Side-chain substitutions in a minibinder for a Streptomyces PsbP domain protein

The target is a PsbP C-terminal domain-containing protein from Streptomyces, or possibly one domain of it.

Target sequence: MTDSVAGMSYAIPEGWKANDGKDLIQAFTSSIATKGPDGRGGAVVLAGRGGPVAESALRQRAETSARSNAEFFYPDARTTLEESRATKVSGRSAYTVVLSVRDESGRTGRIRLTLVTRSSDQSAFLLGITMSPESTDSGEVDSVLADAALR

Starting binder sequence: MSVADKAMEMFMRGVAKLFARIAATSKDDEELERRVKQLIEEAPDNLVEVYERLMKAIKAHRGKIKSEEDFQKAYEDILKVLREHWRERKAQ

Modelled complex:
């Protein structure tokens, strides 16, 4: 996938379907998605633009954005911070956050956000959502986000 | 419905619920506007194109939510704005 609006590229794993953003809400500029076993659950990776973020603010912005997206996709769910670390994407400063989510019915999900500085006044993100975190889909989401690049 | 469409529907429902709560719990329009703007700016998901329609729908319910039925109506009105915006993007 090459997302010229977000300025990012990311792999499309075998069996995943791509979308160029026309069927998405404005916040997301491209996606790839797969169905889970038996057509249930599944996973999606969403790309988009972010606002300006200083390198010193990356952790706080990434953690806040991950929690906000967790609340959007899983309202009233309990979240647990699983991972929060600095990284690089195409040599630029980036930050990765992983949350597990559990709703009141006991259903679980996993959210991975990578926030990347593009310039002094722009950032980009990849947001991976696994609706059945016990499946191999979580590993594919992790690989897609880890191997993403700036364009 | 594709998995991507399911994810967009989940997102729109969650956003509508949060904005209905802002309408239910804000004491005046100034507080409401500040909370909506903060939520939009803090998320990487920029809702700029739909902002004016959303703000109008959220404000229409401030001070009028006194029951679960009132909340459900606010939620549905806000969700309708998001769904209409999504359909408009699909038609482009």
């Amino acid at each position: 996938m090459t997302d010229s609006v977000a300025g990012m590229s990311y792999a499309i794993p075998e069996g995943w379907k791509a979308n160029d953003g026309k069927d998405l809400i404005q916040a997301f500029t491209s996606s790839i998605a797969t169905k889970g076993p038996d057509g249930r659950g599944g996973a999606v990776v969403l790309a988009g633009r972010g606002g300006p973020v200083a390198e010193s603010a990356l952790r706080q912005r990434a953690e806040t954005s991950a929690r906000s997206n967790a609340e959007f996709f899983y309202p009233d769910a309990r979240t647990t911070l699983e991972e929060s670390r600095a990284t690089k994407v195409s040599g630029r400063s980036a930050y990765t956050v992983v949350l597990s989510v559990r709703d009141e019915s006991g259903r679980t999900g996993r959210i991975r956000l990578t926030l990347v500085t593009r310039s002094s006044d722009q950032s980009a993100f990849l947001l991976g959502i696994t609706m059945s975190p016990e499946s191999t889909d979580s590993g594919e989401v992790d690989s897609v986000l880890a191997d993403a690049a700036l364009r | 419905m594709s998995v991507a469409d399911k994810a967009m529907e989940m997102f729109m429902r969650g956003v509508a619920k949060l904005f209905a709560r802002i309408a239910a719990t804000s004491k005046d329009d100034e507080e409401l506007e500040r909370r909506v703007k903060q939520l939009i700016e803090e998320a990487p998901d920029n809702l700029v194109e739909v902002y004016e329609r959303l703000m109008k729908a959220i404000k229409a319910h401030r001070g009028k939510i006194k029951s679960e039925e009132d909340f459900q109506k606010a939620y549905e009105d806000i969700l309708k704005v998001l769904r209409e915006h999504w359909r408009e993007r699909k038609a482009q």

Every structure and every change in binding described here is predicted rather than measured.

Q: Does V48K, in the binder's third helix, leave binding intact?

A: No, it is predicted to impair binding severely. V48 has no steady contact with the target, yet with lysine there the binder cannot be placed reliably. The contacts do not explain this, though a long, charged side chain may disturb the binder's own packing. The starting design remains the incumbent, the best so far and the base for the next substitution.

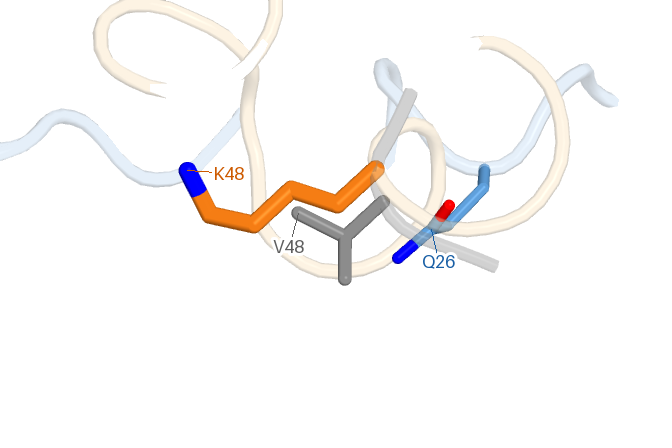
V48K is overlaid on the earlier pose near target Q26, with the old side chain gray, the new one orange and the target blue. Throughout, dashed lines are the polar contacts of just the one model drawn; the discussion ignores those that don't recur across predictions.

Q: What do V3E and K90D, in the binder's first and fourth helices, together do to the interaction with the target?

A: They loosen the predicted interaction. Binder V3 rests against target A33 and K35, and binder K90 against target D23; after the change, no dependable bound arrangement emerges. Glutamate may suit a small nonpolar contact poorly, and aspartate may repel target D23, but the two effects cannot be separated. Neither substitution is kept.

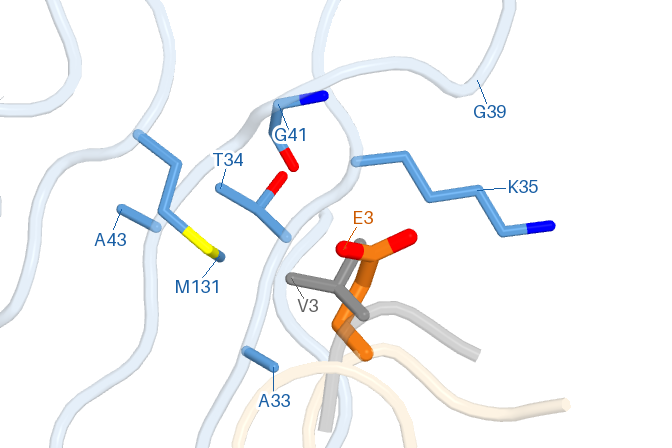
V3E is shown with target residues including A33, T34 and K35.

Q: Relative to the incumbent, would P44L, in the loop after the binder's second helix, be expected to raise or lower binding?

A: Raise it, most likely. Proline lies against target S65 and F125, whereas leucine meets target F72. Elsewhere, binder M10 reaches target M131, binder H85 reaches target I25, and binder R21 gains a salt bridge to target E71, while binder W86 stops packing against target D23. Removing proline's backbone constraint may let the whole binder settle differently. This design becomes the incumbent.

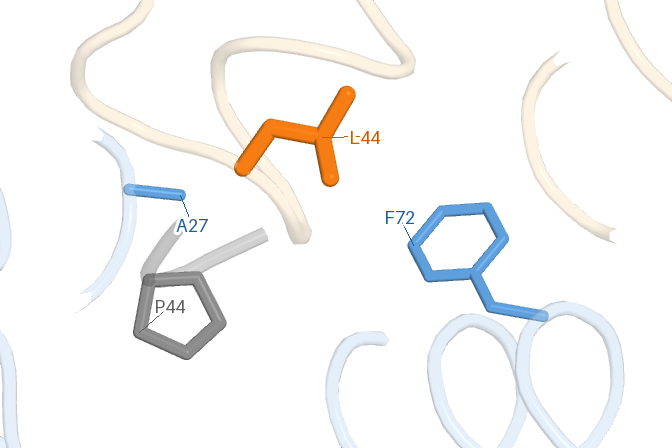
P44L is shown with target A27 and F72, the old binder overlaid on the new pose.

Q: Does F11Q, in the binder's first helix, leave binding intact?

A: No, predicted binding falls sharply. Binder F11 sits among target I25, F28, F72 and F73, and with glutamine the binder has no trustworthy placement. A polar amide is probably a poor replacement for an aromatic ring in such a hydrophobic cluster. F11 stays.

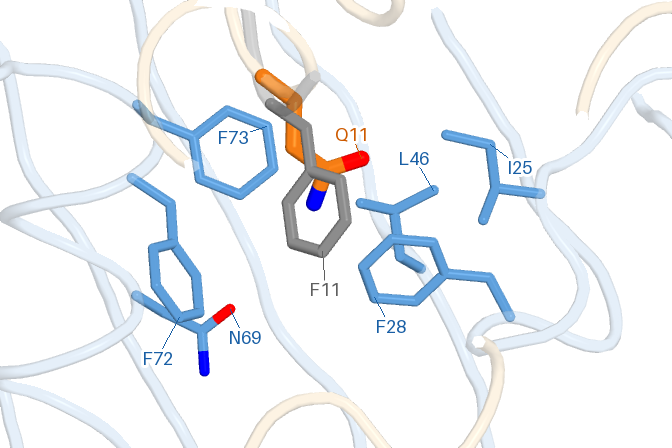
F11Q is overlaid on the earlier pose among target residues including I25, F28, F72 and F73.

Q: What does V15G, one turn further along that helix, do to the interaction?

A: It tightens the modelled interaction greatly. Valine presses against target F72, while glycine only grazes it, and binder F19 now reaches that ring. Binder K6 also meets target M131, and binder E41 gains a backbone hydrogen bond to target R61. The binder gives up R21's salt bridge to target E71, L44's contact with target F72 and D45's with target G50. Glycine usually destabilizes a helix, but making room for the ring seems to outweigh that cost. V15G joins P44L in the incumbent.

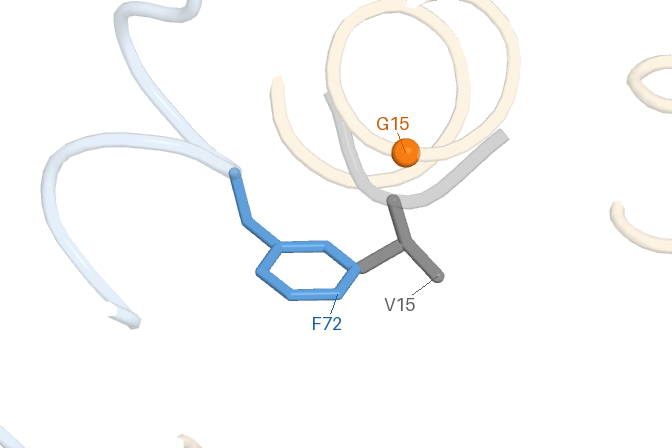
V15G is shown beside target F72.

Q: Would A4V, early in the binder's first helix, be expected to raise or lower binding?

A: Neither; predicted binding stays about the same. Alanine brushes target S31 and A33, and valine extends that light touch to target L24 and V44, while binder V3 loses target T34. The added bulk apparently finds nothing to grip firmly. The incumbent stands.

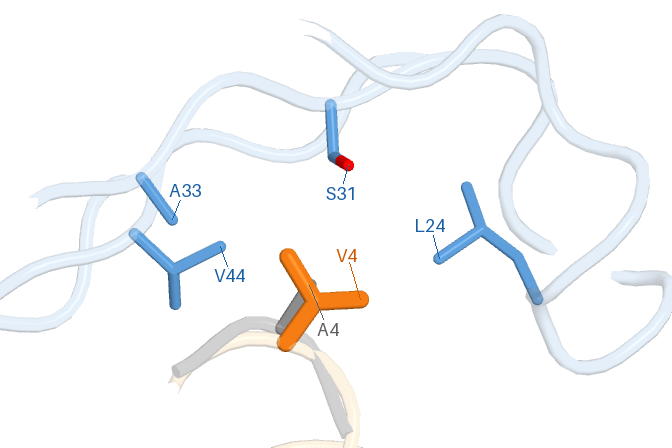
A4V is shown with target L24, S31, A33 and V44.

Q: Does A4S, at the same position, leave binding intact?

A: Yes, predicted binding is essentially untouched. Serine turns a glancing contact with target S31 into a hydrogen bond, while binder V48 loses the backbone hydrogen bond it makes to target Q26 in the incumbent. The new bond may do little more than replace one to water. A4 is retained.

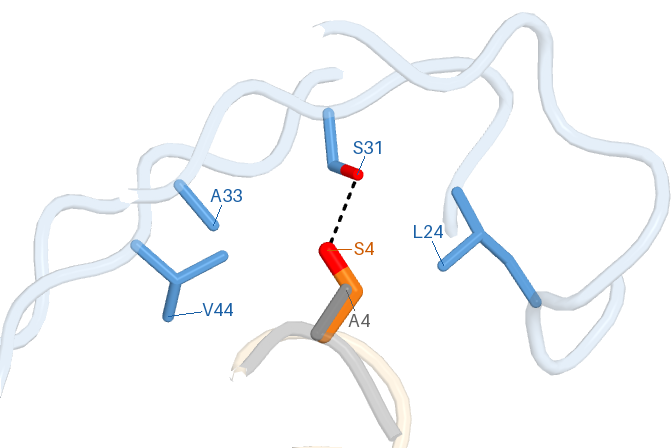
A4S is shown with target L24, S31, A33 and V44.

Q: What does V48L, in the binder's third helix, do to the interaction?

A: Nothing notable; the predicted interaction holds. The backbone hydrogen bond to target Q26 gives way to a faint contact, and binder L44 picks up target G50. Set beside lysine, which was tried on the starting design, this suggests that nonpolar character matters more here than exact size. V48 stays.

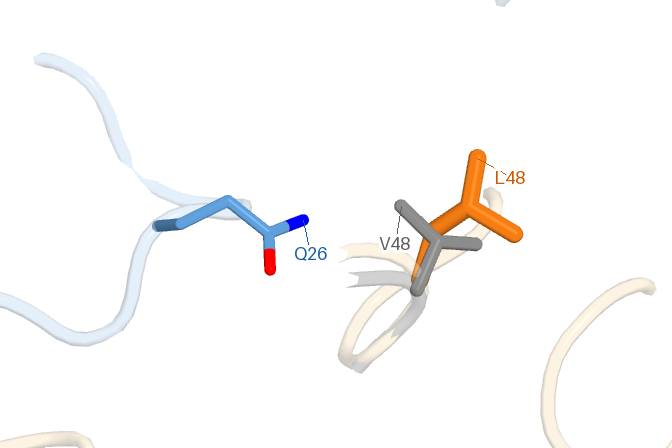
V48L is shown beside target Q26.

Q: Relative to the incumbent, would A43E, at the end of the binder's second helix, be expected to raise or lower binding?

A: Lower it, most likely, and by a wide margin. Alanine sits against target F72; glutamate instead lies along target T64 and S68, with a backbone hydrogen bond to S65. Among other shifts, binder N46 engages target A27, but binder E41 loses its bond to target R61 and binder L44 leaves target S65. A larger, charged side chain appears to unseat this stretch of the binder. The design is set aside.

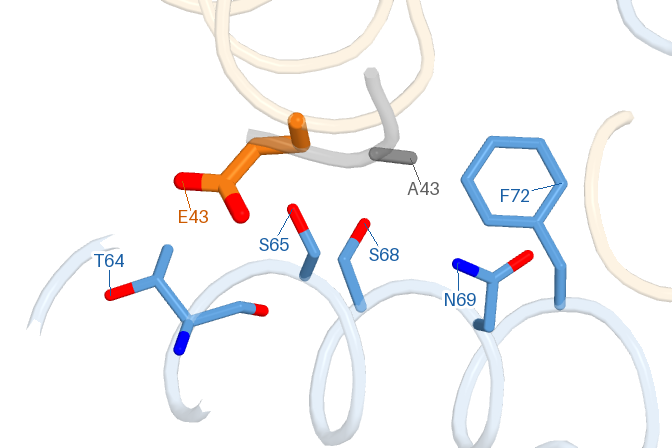
A43E is shown with target T64, S65, S68, N69 and F72.

Q: Does E49S, in the binder's third helix, leave binding intact?

A: No, it impairs predicted binding. Glutamate lies against target Q26 and makes a backbone hydrogen bond to it. Serine keeps no lasting contact, and neighbouring binder V48 loses its own bond to that glutamine. The longer side chain probably helps hold this helix against the target loop, and E49 is retained.

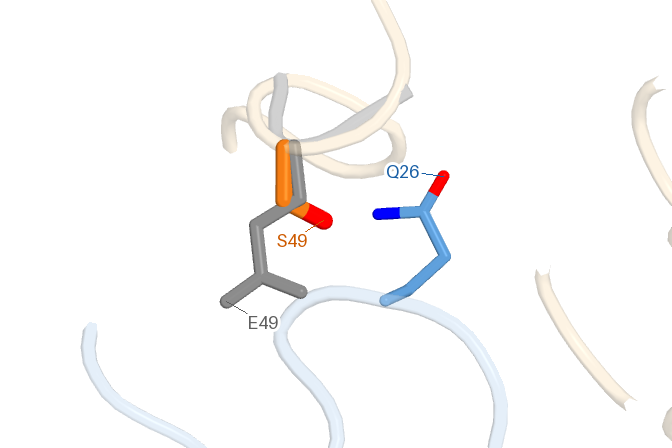
E49S is shown beside target Q26.

Q: What does G15N, in the binder's first helix, do to the interaction?

A: It loosens the computed interaction drastically. Asparagine presses on target F72 where glycine hardly reaches it, and binder F19 loses the ring. Binder V3 and K17 also lose target T34 and P75, respectively, and new contacts with target S68 and A27 do not compensate. Since both valine and asparagine fare far worse than glycine, the likely problem is bulk rather than polarity. G15 stays.

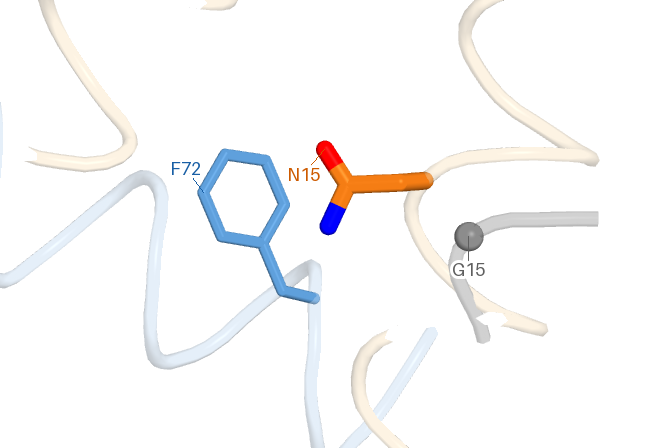
G15N is shown beside target F72.

Q: Would E41D, in the binder's second helix, be expected to raise or lower binding?

A: Neither; it is expected to leave binding about unchanged. Aspartate keeps the backbone hydrogen bond to target R61 and adds a salt bridge with it. Surface salt bridges often gain little because both charges must shed water, which may be the case here. The incumbent keeps E41.

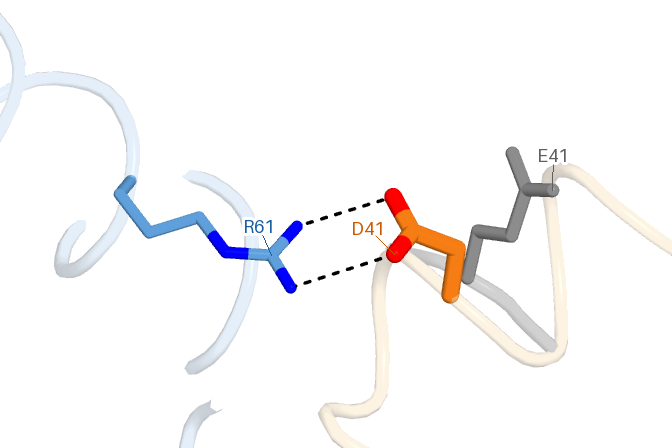
E41D is shown beside target R61.

Q: Do A43L and D45L, in the binder's second helix and the following loop, leave binding intact?

A: No, together they impair predicted binding. L43 keeps alanine's contact with target F72 and adds S68 and N69, while L45 rests on target A27 where aspartate only skims Q26. Hydrogen bonds form to target S68 and Q26, but binder E41 loses target R61 and binder N46 loses target F72. Crowding at position 43 would fit the glutamate result, although neither leucine is tested alone. Both are dropped.

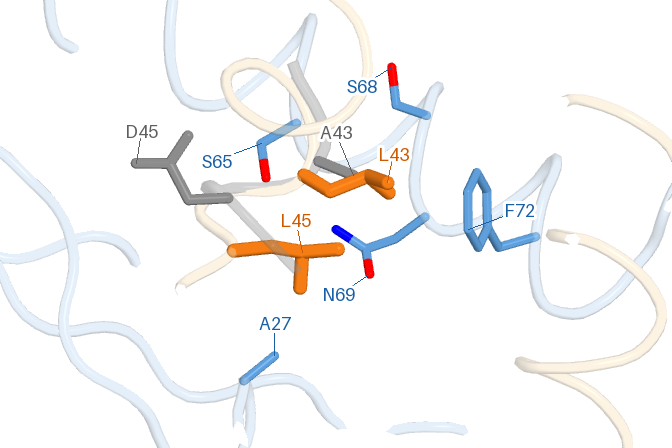
A43L and D45L are shown with target A27, S65, S68, N69 and F72.

Q: What does L39I, in the binder's second helix, do to the interaction?

A: It loosens the predicted interaction. Both side chains contact target F72, but with isoleucine the backbone hydrogen bond between binder E41 and target R61 disappears. Branching closer to the backbone may nudge the helix out of position, even with size and hydrophobicity preserved. L39 stays.

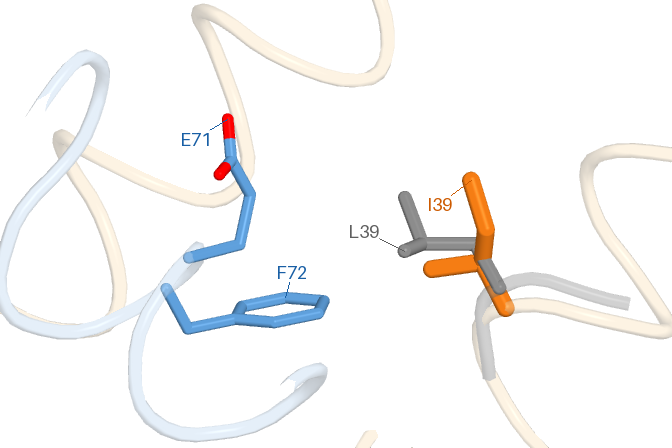
L39I is shown with target E71 and F72.

Q: Relative to the incumbent, would R21K, in the binder's first helix, be expected to raise or lower binding?

A: Neither; modelled binding is much the same. Lysine preserves arginine's salt bridge to target D76, suggesting that either positive side chain serves. The incumbent keeps R21.

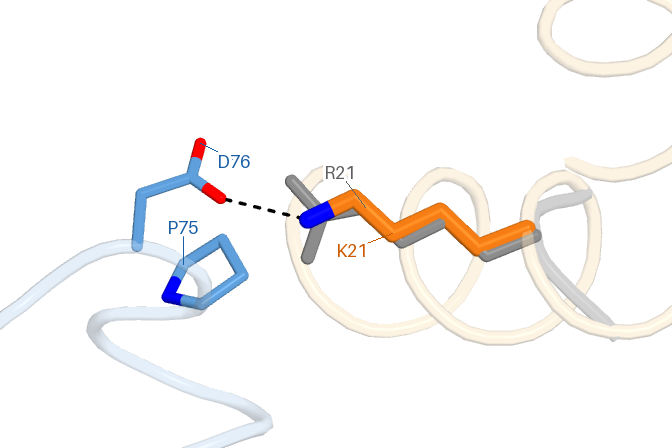
R21K is shown with target P75 and D76.

Q: Does L39Y, in the binder's second helix, leave binding intact?

A: No, it is predicted to impair binding heavily. Tyrosine keeps leucine's contact with target F72, reaches target S68 and E71, and forms a hydrogen bond to the latter. Binder H85 also gains a bond to target Q26. Yet binder K6, E41 and L44 lose target M131, R61 and S65, respectively. The larger ring may win its local contacts by prying other parts of the interface apart. The incumbent stands.

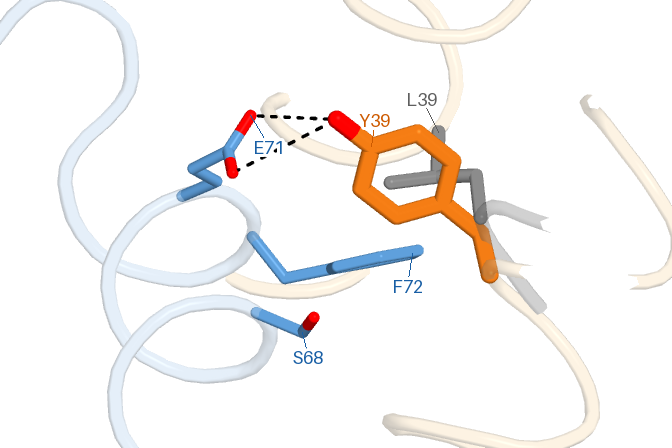
L39Y is shown with target S68, E71 and F72.

Q: What do E42D and D45A, in the binder's second helix and the following loop, together do to the interaction?

A: They tighten the predicted interaction. D42 keeps glutamate's contact with target T64 and its backbone hydrogen bond to target S65, while position 45 trades a light touch on target Q26 for one on A27. The larger changes are next door. Binder A43 gains a backbone hydrogen bond to target N69, and binder N46 leaves target F72 to lie against Q26 and pair backbone to backbone with A27. Shorter side chains may let this segment settle closer, though neither substitution can be credited alone. Both enter the incumbent.

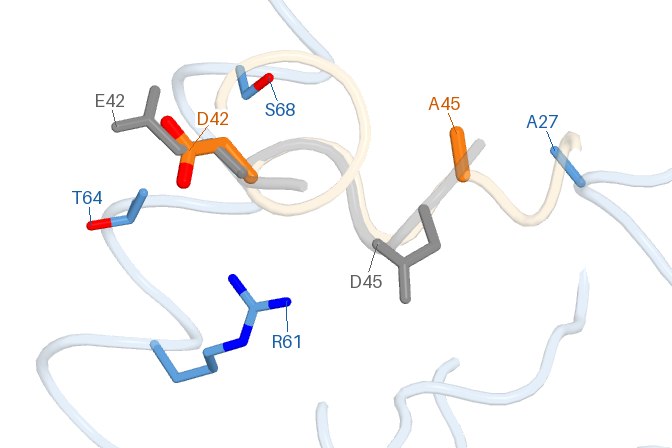
E42D and D45A are shown with target A27, R61, T64 and S68.

The best design overall carries V15G, E42D, P44L and D45A. It is predicted to bind far better than the start, and its interface is modelled with confidence.

Final binder sequence: MSVADKAMEMFMRGGAKLFARIAATSKDDEELERRVKQLIEDALANLVEVYERLMKAIKAHRGKIKSEEDFQKAYEDILKVLREHWRERKAQ

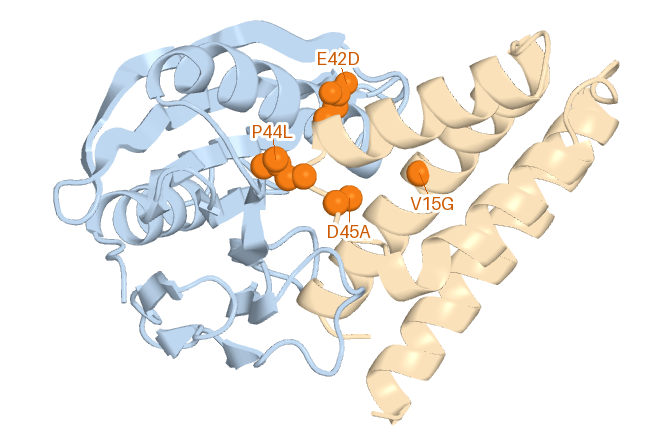
The whole final complex is shown with the target pale blue, the binder pale orange and the side chains that differ from the start as orange spheres.

The predictions favor a binder built around the target's hydrophobic patch of I25, F28, F72 and F73. On the binder, an aromatic F11 occupies the centre, flanked by M8, M10 and M12, while L18, F19, L39 and A43 surround target F72. Fit around that ring appears to matter more than added contact: the preferred residues are glycine at 15, leucine at 39 and alanine at 43. Nearby, leucine is favored over proline at 44, and aspartate at 42 with alanine at 45 is favored as a pair.

At the edges, the favored design keeps binder E49 against target Q26 and positive side chains at 17 and 21 facing target D76. Binder V3 lies on target A33 to K35, and binder H85, W86, R89 and K90 line the target loop from D23 to Q26. The predictions tolerate valine or serine at binder position 4, lysine at 21, aspartate at 41 and leucine at 48. They disfavor glutamine at 11, added bulk at 15 or 43, a reshaped side chain at 39, lysine at 48, serine at 49, and acidic residues placed together at 3 and 90.